# Substitutions in a nanobody against an actinomycete DUF6879 protein

A glutamate on one of the target's helices sat at the centre of this site, hydrogen-bonded to the nanobody's backbone and flanked by its hydrophobic side chains. The target was a DUF6879 domain-containing protein from Actinomycetes, possibly a single domain of it. All structures and binding effects here came from computed models of the complex, not from measurements.

Target sequence: MGTPLTDDEFADQLRMFDHTAFRLELQPAYLEPSEHDTVAKFLAGSPEPPTQVPGLAAWFEQIAELTQQGKRIERVRVHEDPPTDYQRWERWIGRWNVEAGEEIHYLTRARAHEIGLLPAAGNVDWWLLDSSRLIMMRFDEVGHRISNELVTDPATVVQACAWRDLAVHYAAPTNARSAAA

Starting nanobody: QVQLVESGGGLVQAGGSLRLSCAVSGRTDGMIISGWFRQAPGKEREFVATIFRKLGTTLYADSVKGRFTISRDTAKNMVFLQMNSLKIEDTALYYCAVNRGFFGDDIESSDGYDYWGQGTQVTVSS

The predicted pose of the binder on its target:
Amino acid sequence: MGTPLTDDEFADQLRMFDHTAFRLELQPAYLEPSEHDTVAKFLAGSPEPPTQVPGLAAWFEQIAELTQQGKRIERVRVHEDPPTDYQRWERWIGRWNVEAGEEIHYLTRARAHEIGLLPAAGNVDWWLLDSSRLIMMRFDEVGHRISNELVTDPATVVQACAWRDLAVHYAAPTNARSAAA
Amino acid sequence: QVQLVESGGGLVQAGGSLRLSCAVSGRTDGMIISGWFRQAPGKEREFVATIFRKLGTTLYADSVKGRFTISRDTAKNMVFLQMNSLKIEDTALYYCAVNRGFFGDDIESSDGYDYWGQGTQVTVSS
């Protein structure tokens, strides 16, 4: 029940929120064309600096700009145990996101079920912007992004806020050794 | 409206050096990424180098890594390309480009840049 967004409109939403952006990541892997080569190099044992991957460099720059303006960018990554190859790469790269100012938390899929987040929160990813609007992100079976839809229905947004708070609460352990990226 | 003016091109022998400059004027507010592209006769415009405003991260095309250095002077709104160890293959019209309102992964594509200069010619002779 959302309004379809083009890729440019989606990017604009992530640049122009006023206060907070929260992402729930649920897929075991993502096939982003801009990441293909760097993920392959990592898995082959020859990782390149993430700052030299254009899409990642752009995201780090955006994070640094937005957080300097006092905004917060946060995500919970739901990972397999053991992690998929893609998720191993995500754990390795996450320190650069954190150094740029992004807050990243990890939650195993088993734990997400134990706390009642899954299956109730669904199986599509989303960004929750300013606690007031959602961008629902659908992926195909191999991790290609199919669509982005803007959702502003109040009941749906309120439920997503509840899922965010639940996920963040349980993904931020007292000793954050495994949550450090 | 952003305007870009390149300078510093010319004729140079292979193995030599040149320093290109780009003066950026107009509305420079927002997130700006500054880059250099080049176009040889009969070829597509290709990415050379870019520099990010906030973090100062630099990216280079493989063909120029280790030989070219992009830099900027933010007080003067200038972007520079120091080109060393020039090769005949570096002969091209060199364009300065910037992006206001950056939109993702198109940094190495000319499509990712909103404003362009008219170019400065670099000719490398043997």
């Amino acid at each position: 029940m959302g309004t379809p967004l083009t890729d440019d409109e989606f990017a604009d939403q992530l640049r122009m929120f006023d206060h907070t952006a929260f992402r729930l990541e649920l897929q075991p892997a993502y096939l982003e064309p801009s990441e293909h080569d760097t993920v392959a190099k990592f898995l082959a044992g020859s990782p390149e600096p993430p700052t030299q991957v254009p899409g990642l460099a752009a995201w780090f720059e955006q994070i640094a700009e937005l957080t300097q303006q006092g905004k917060r960018i946060e995500r919970v990554r739901v990972h397999e145990d053991p992690p998929t190859d893609y998720q191993r790469w995500e754990r390795w790269i996450g320190r650069w996101n954190v150094e740029a100012g992004e807050e990243i938390h990890y939650l195993t899929r088993a734990r997400a079920h134990e706390i009642g987040l899954l299956p109730a929160a669904g199986n599509v990813d989303w960004w929750l912007l300013d606690s007031s609007r959602l961008i629902m992100m659908r992926f195909d079976e191999v991790g290609h992004r199919i669509s982005n839809e803007l959702v502003t229905d109040p009941a749906t947004v309120v439920q997503a806020c509840a899922w965010r708070d639940l996920a963040v609460h349980y993904a931020a352990p007292t000793n954050a050794r495994s949550a450090a990226a | 409206q952003v305007q870009l003016v390149e300078s510093g091109g010319g004729l140079v022998q292979a193995g030599g050096s040149l320093r290109l400059s780009c003066a950026v004027s107009g509305r420079t507010d927002g997130m700006i990424i500054s880059g250099w592209f080049r176009q040889a006769p009969g070829k597509e415009r290709e990415f050379v180098a870019t520099i990010f405003r906030k973090l100062g991260t630099t990216l280079y095309a493989d063909s120029v890594k280790g030989r070219f250095t992009i830099s900027r002077d933010t007080a003067k709104n200038m972007v520079f390309l120091q080109m060393n160890s020039l090769k005949i293959e570096d002969t091209a019209l060199y364009y300065c480009a910037v992006n206001r309102g950056f939109f993702g992964d198109d940094i190495e594509s000319s499509d990712g840049y909103d404003y362009w200069g008219q170019g400065t010619q670099v000719t490398v002779s043997s």

Numbering is sequential along each chain, rather than by an antibody scheme. The nanobody's CDR2 loop gripped that glutamate, target Glu61, while CDR3 reached target Arg15, Pro54 and Ala58. Every trial made substitutions in the nanobody, starting from the best design so far, and only predicted gains were carried forward.

## Trial 1: leucine 55 to phenylalanine, threonine 57 to serine

This pair was predicted to weaken binding greatly. Leu55 had rested against target Phe60, Glu61 and Ala64, and Thr57 against target Thr51, but the variant could not be placed reliably. A bulkier ring or the missing threonine methyl may have spoiled the fit.

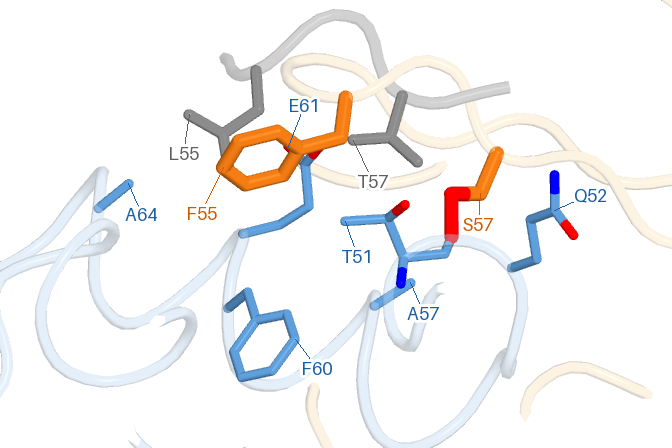
Leucine 55 to phenylalanine and threonine 57 to serine, with old side chains gray, new ones orange and target residues, including Thr51, Phe60 and Glu61, blue. Throughout, dashed lines are the polar contacts of just the one model drawn; the description keeps to bonds found in a majority of the models.

## Trial 2: leucine 55 to proline, leucine 59 to isoleucine

These substitutions gave a large predicted loss, with no dependable binding geometry. Leu55 had made a backbone hydrogen bond to target Glu61, which proline cannot donate. That was a plausible cause, although Leu59, which lay against target Gln52 and Pro54, changed too.

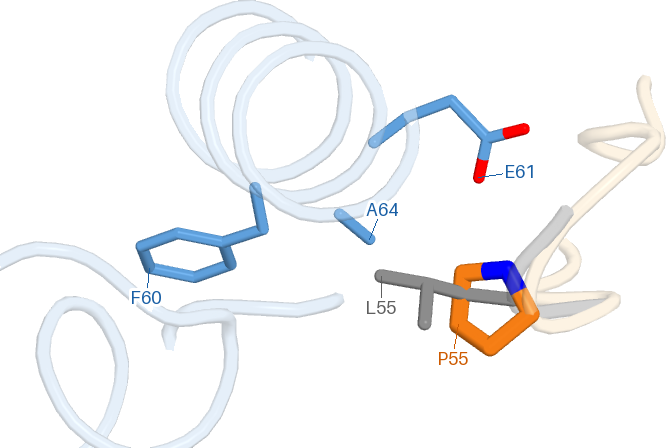
Leucine 55 to proline, overlaid on the earlier pose beside target Phe60, Glu61 and Ala64.

## Trial 3: phenylalanine 52 to leucine, leucine 55 to tyrosine

The combination was predicted to impair binding. Leu52 kept the phenylalanine's partners, target Ala57, Ala58 and Glu61, while Tyr55 left target Ala64 and reached Thr51 and Ala57. The nanobody shifted, and its Lys54 lost a salt bridge to target Glu65, perhaps outweighing the new contacts.

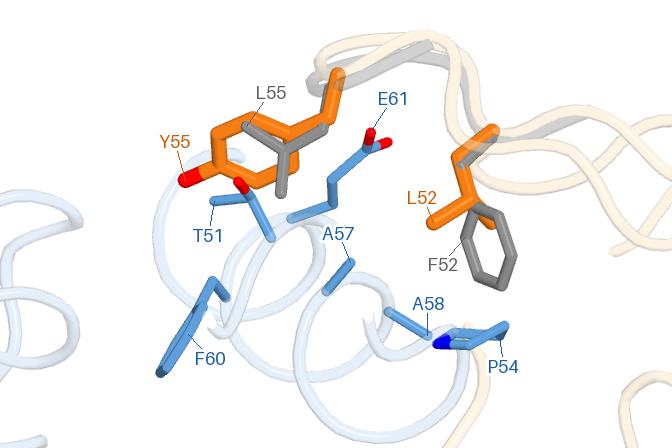
Leucine 55 to tyrosine and phenylalanine 52 to leucine near target Ala57, Phe60 and Glu61, with the old binder overlaid on the new pose.

## Trial 4: lysine 54 to arginine, aspartate 105 to threonine

This pair was predicted to improve binding and became the best design so far. Arg54 preserved the backbone bond to target Glu61 and the salt bridge to Glu65, though not the hydrogen bond to Gln68. Thr105 made no lasting contact, and the aspartate had only grazed the target.

Elsewhere, nanobody Arg53 gained a salt bridge to target Glu65, and Phe103 settled against target Leu14 and Trp59. The benefit may therefore have been indirect, and neither substitution could be credited alone.

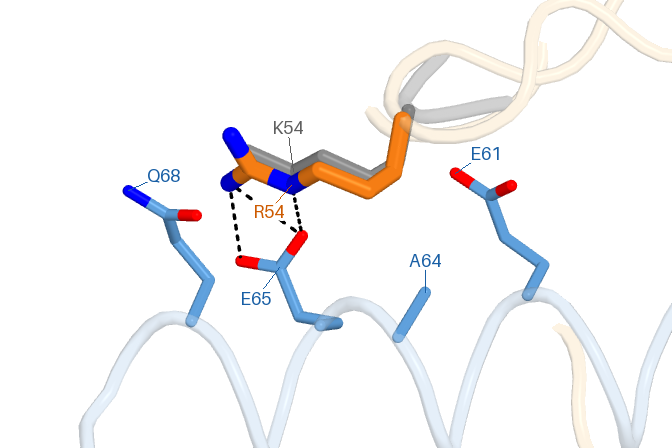
Lysine 54 to arginine beside target Glu61, Ala64, Glu65 and Gln68.

## Trial 5: phenylalanine 52 to histidine, leucine 55 to aspartate, threonine 57 to isoleucine

A large predicted loss followed, and no trustworthy complex emerged. Phe52 and Leu55 had both supplied hydrophobic packing around target Glu61. Making them polar, with a negative charge beside that glutamate, probably suited the site poorly. The effect of Ile57 could not be separated.

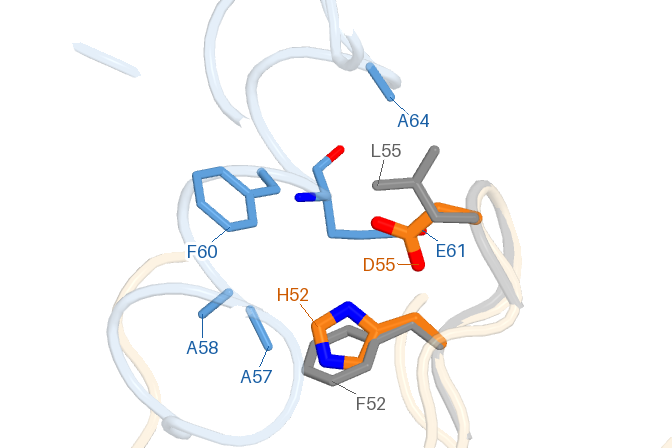
Leucine 55 to aspartate and phenylalanine 52 to histidine, overlaid on the earlier pose near target Ala58, Phe60 and Glu61.

## Trial 6: aspartate 29 to serine, phenylalanine 103 to arginine

Predicted binding was essentially unchanged, so neither substitution was kept. Position 29 had no stable target contact either way. Phe103 had touched target Ala11, Leu14, Trp59 and Gln62, whereas Arg103 found no regular partner. Nanobody Phe102 took over its backbone hydrogen bond to target Arg15, possibly compensating in part.

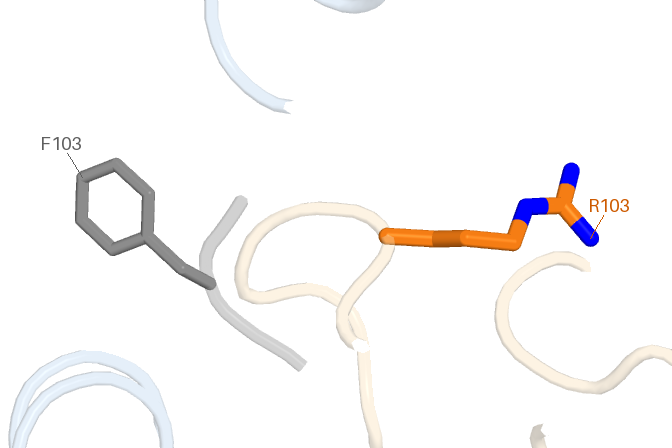
Phenylalanine 103 to arginine, with the old binder overlaid on the new pose and no target residue near enough to draw.

## Trial 7: phenylalanine 52 to leucine, threonine 57 to valine, phenylalanine 103 to leucine

Together these were predicted to impair binding severely, leaving the nanobody's placement uncertain. Aromatic rings were removed from separate target patches, around Ala58 and Leu14, and a hydroxyl from beside target Thr51. Thinning both patches at once may have been too costly.

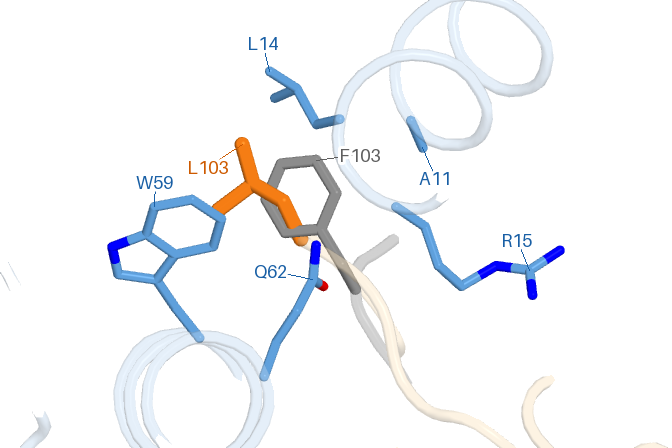
Phenylalanine 103 to leucine near target Ala11, Leu14, Arg15 and Trp59.

## Trial 8: leucine 55 to alanine, phenylalanine 103 to leucine

The predicted loss was again large, without a reliable complex. Alanine probably could not fill the space Leu55 had occupied against target Phe60 and Ala64. However, Leu103 was shared with the previous trial and may also have contributed.

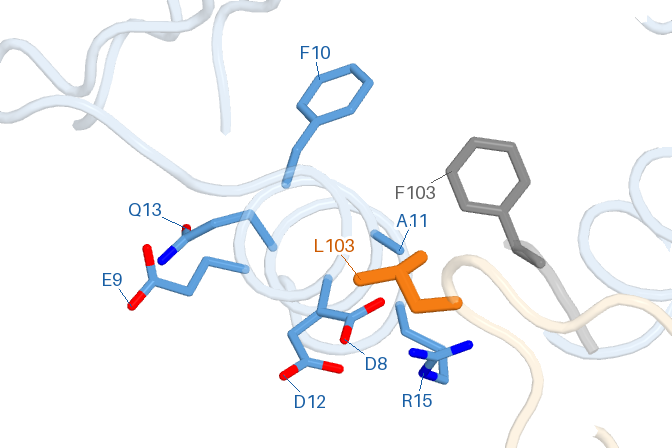
Phenylalanine 103 to leucine, overlaid on the earlier pose near target Ala11, Asp12 and Arg15.

## Trial 9: arginine 54 to proline, leucine 59 to proline

The prolines were predicted to weaken binding sharply, and the model found no convincing arrangement. Pro54 could supply neither arginine's charge for target Glu65 nor a backbone NH for Glu61. Pro59 may also have distorted the stretch facing target Gln52.

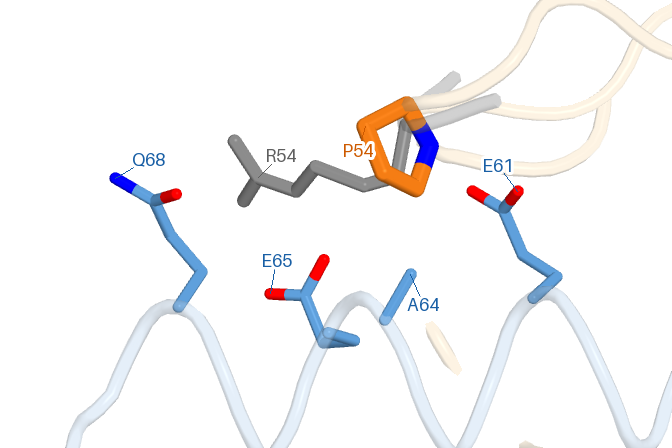
Arginine 54 to proline, overlaid on the earlier pose beside target Glu61, Glu65 and Gln68.

## Trial 10: phenylalanine 52 to tyrosine, phenylalanine 102 to glycine

The result was a predicted loss. Tyr52 retained the ring's packing and added a hydrogen bond to the backbone of target Ala58. But where Phe102 had covered target Ala58, Glu61 and Gln62, glycine only brushed the surface, and nanobody Glu108 left target Pro54. Lost packing seemed the likelier cause.

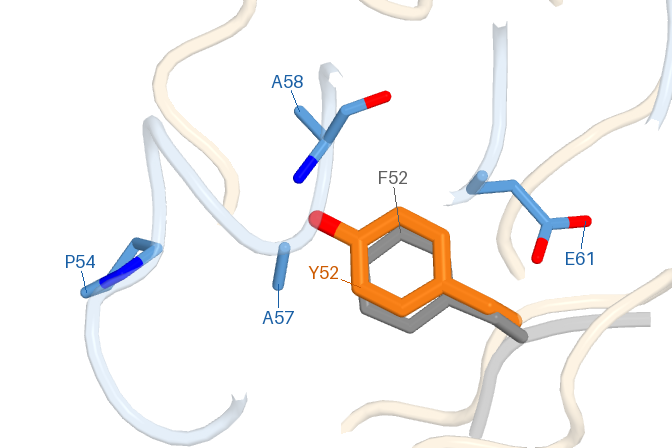
Phenylalanine 52 to tyrosine beside target Ala57, Ala58 and Glu61.

## Trial 11: leucine 59 to isoleucine, glutamate 108 to proline

These changes were predicted to impair binding. Both positions still touched target Pro54, but Ile59 no longer reached target Gln52. Isoleucine's branching nearer the backbone may have fitted less well, or proline may have strained CDR3.

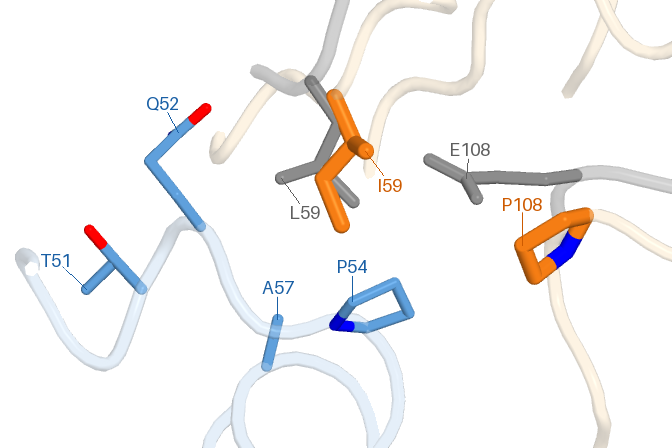
Leucine 59 to isoleucine and glutamate 108 to proline near target Gln52 and Pro54.

## Trial 12: leucine 55 to tryptophan, leucine 59 to histidine, phenylalanine 102 to glutamine

This set brought a large predicted loss and no credible placement. Tryptophan may have crowded leucine's niche by target Phe60, while histidine and glutamine put polar groups where hydrophobic ones had met target Pro54 and Ala58.

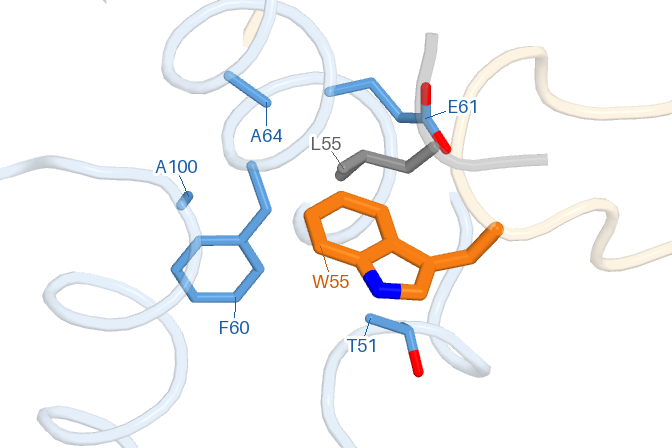
Leucine 55 to tryptophan near target Phe60, Glu61, Ala64 and Ala100.

## Trial 13: phenylalanine 103 to tryptophan, isoleucine 107 to threonine

Binding was predicted to weaken. Of the phenylalanine's partners, Trp103 retained only target Trp59, and the smaller, polar Thr107 nearly lost touch with target Pro54. New contacts, including a salt bridge from nanobody Arg100 to target Asp12, apparently did not repay that packing.

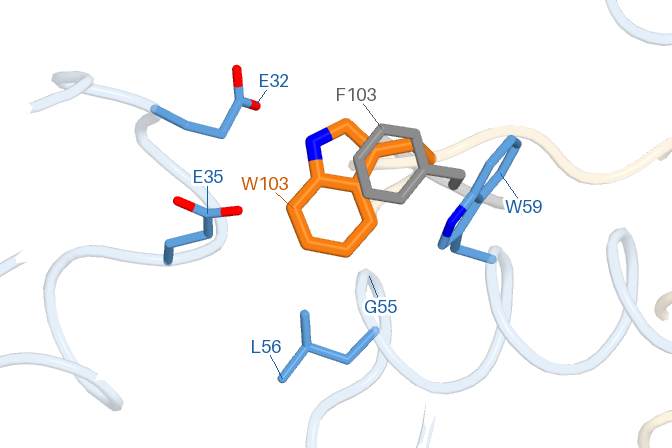
Phenylalanine 103 to tryptophan near target Glu35, Leu56 and Trp59, with the old binder overlaid on the new pose.

## Trial 14: arginine 54 to histidine, phenylalanine 103 to tyrosine, isoleucine 107 to leucine

These substitutions were predicted to impair binding greatly. His54 hydrogen-bonded to target Glu65 and Gln68, but the salt bridges from nanobody positions 53 and 54 disappeared. Tyr103 left target Ala11 and Leu14 and bonded to Glu35, while Leu107 stayed on target Pro54. Losing the charge pairing plausibly mattered, though it was not tested alone.

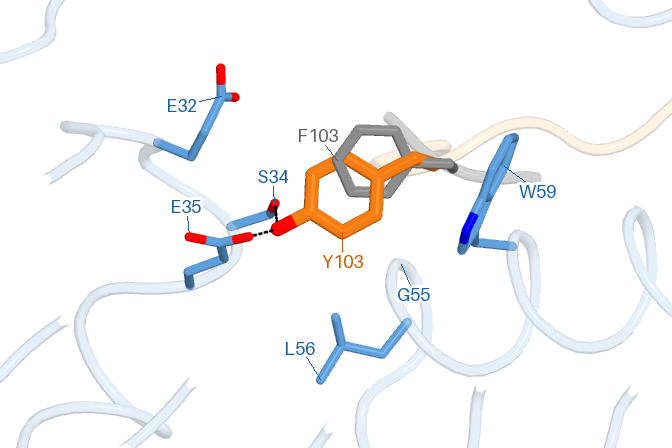
Phenylalanine 103 to tyrosine near target Glu32, Glu35 and Trp59, with the old binder overlaid on the new pose.

## Trial 15: glycine 101 to arginine, phenylalanine 102 to isoleucine, glycine 104 to leucine

This set gave a predicted gain and joined Arg54 and Thr105 in the best design so far. Arg101 lay against target Arg15, which glycine had scarcely reached, despite their like charges. Ile102 kept only target Gln62, and position 104 still lacked a consistent partner. These contacts did not explain the gain, although replacing glycines may have stiffened the loop.

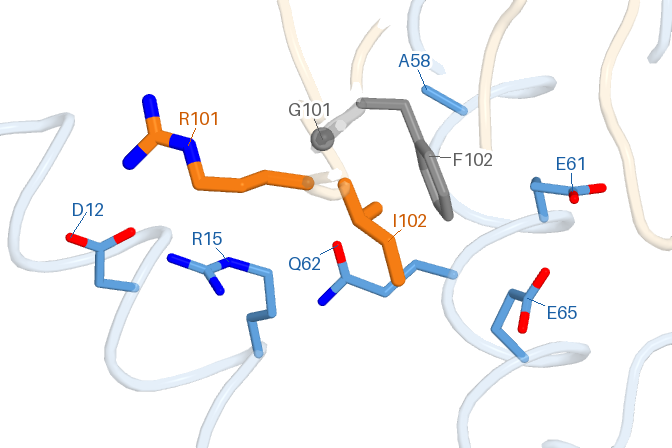
Phenylalanine 102 to isoleucine and glycine 101 to arginine near target Asp12, Arg15 and Gln62.

## Trial 16: threonine 57 to isoleucine, glutamate 108 to leucine

The pair was predicted to strengthen binding, and both were carried forward. Ile57 kept threonine's contact with target Thr51 and added target Ala57. Leu108 replaced a charged side chain against the nonpolar ring of target Pro54. Either could have improved the hydrophobic match. Ile57 had also appeared in trial 5, suggesting that its companions drove that loss.

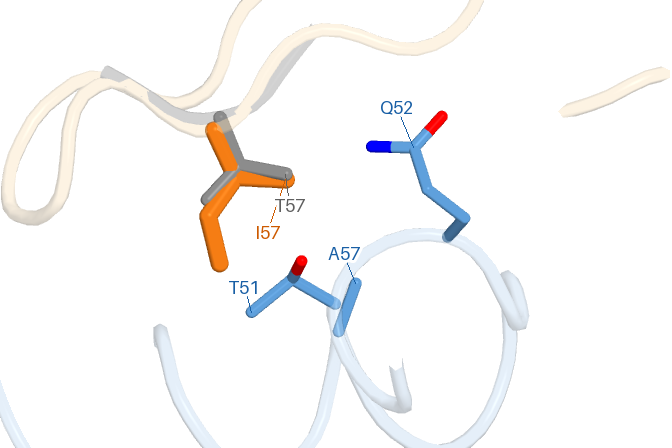
Threonine 57 to isoleucine beside target Thr51, Gln52 and Ala57.

## Trial 17: isoleucine 102 to phenylalanine, serine 109 to aspartate

This combination produced a predicted loss. Ile102 had by now settled on target Ala58 and Glu61, and phenylalanine kept both while adding Gln62. Neither Ser109 nor Asp109 engaged the target steadily, so the contacts left the result unexplained.

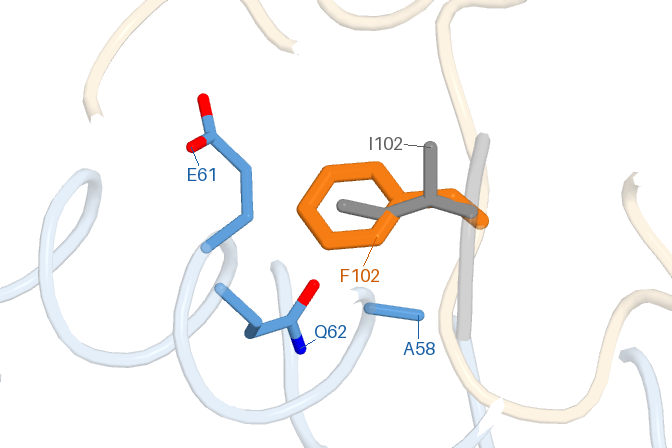
Isoleucine 102 to phenylalanine beside target Ala58, Glu61 and Gln62.

## The final design and what the target wanted

The best design overall came from trial 16 and showed a large predicted gain over the start. It carried Arg54, Ile57, Arg101, Ile102, Leu104, Thr105 and Leu108.

Final nanobody: QVQLVESGGGLVQAGGSLRLSCAVSGRTDGMIISGWFRQAPGKEREFVATIFRRLGITLYADSVKGRFTISRDTAKNMVFLQMNSLKIEDTALYYCAVNRRIFLTDILSSDGYDYWGQGTQVTVSS

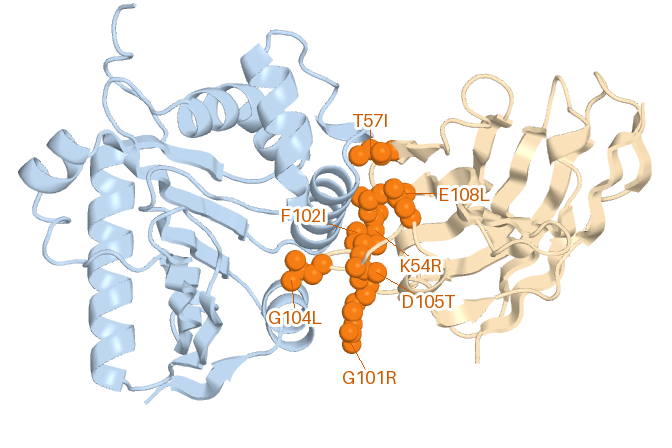
The final complex, with the target pale blue, the nanobody pale orange and side chains that differ from the start as orange spheres.

In this confidently modelled complex, nanobody Arg101 formed a salt bridge with target Asp12 while remaining near Arg15, and nanobody Leu104 met target Asp7, Phe10 and Ala11. Neither the bridge nor the leucine's packing had appeared when those residues were introduced.

The predictions favored a CDR2 whose backbone at positions 53 to 55 bonded to target Glu61, with arginines at 53 and 54 pairing with target Glu65. Around that polar centre they favored hydrophobic side chains: phenylalanine at 52, leucine at 55 and 59, and isoleucine at 57. In CDR3, they favored aliphatic residues at 102 and 104, and at 107 and 108 over target Pro54. Nanobody Phe103 fitted target Leu14 and Trp59, although a variant with arginine there held level.

The changes to avoid, by these predictions, were prolines in CDR2, removal of the positive charge at 54, and trimming several packing residues together. Every variant that replaced Leu55 was also predicted to bind more weakly. Because substitutions always came in groups, each single-position preference remained an inference.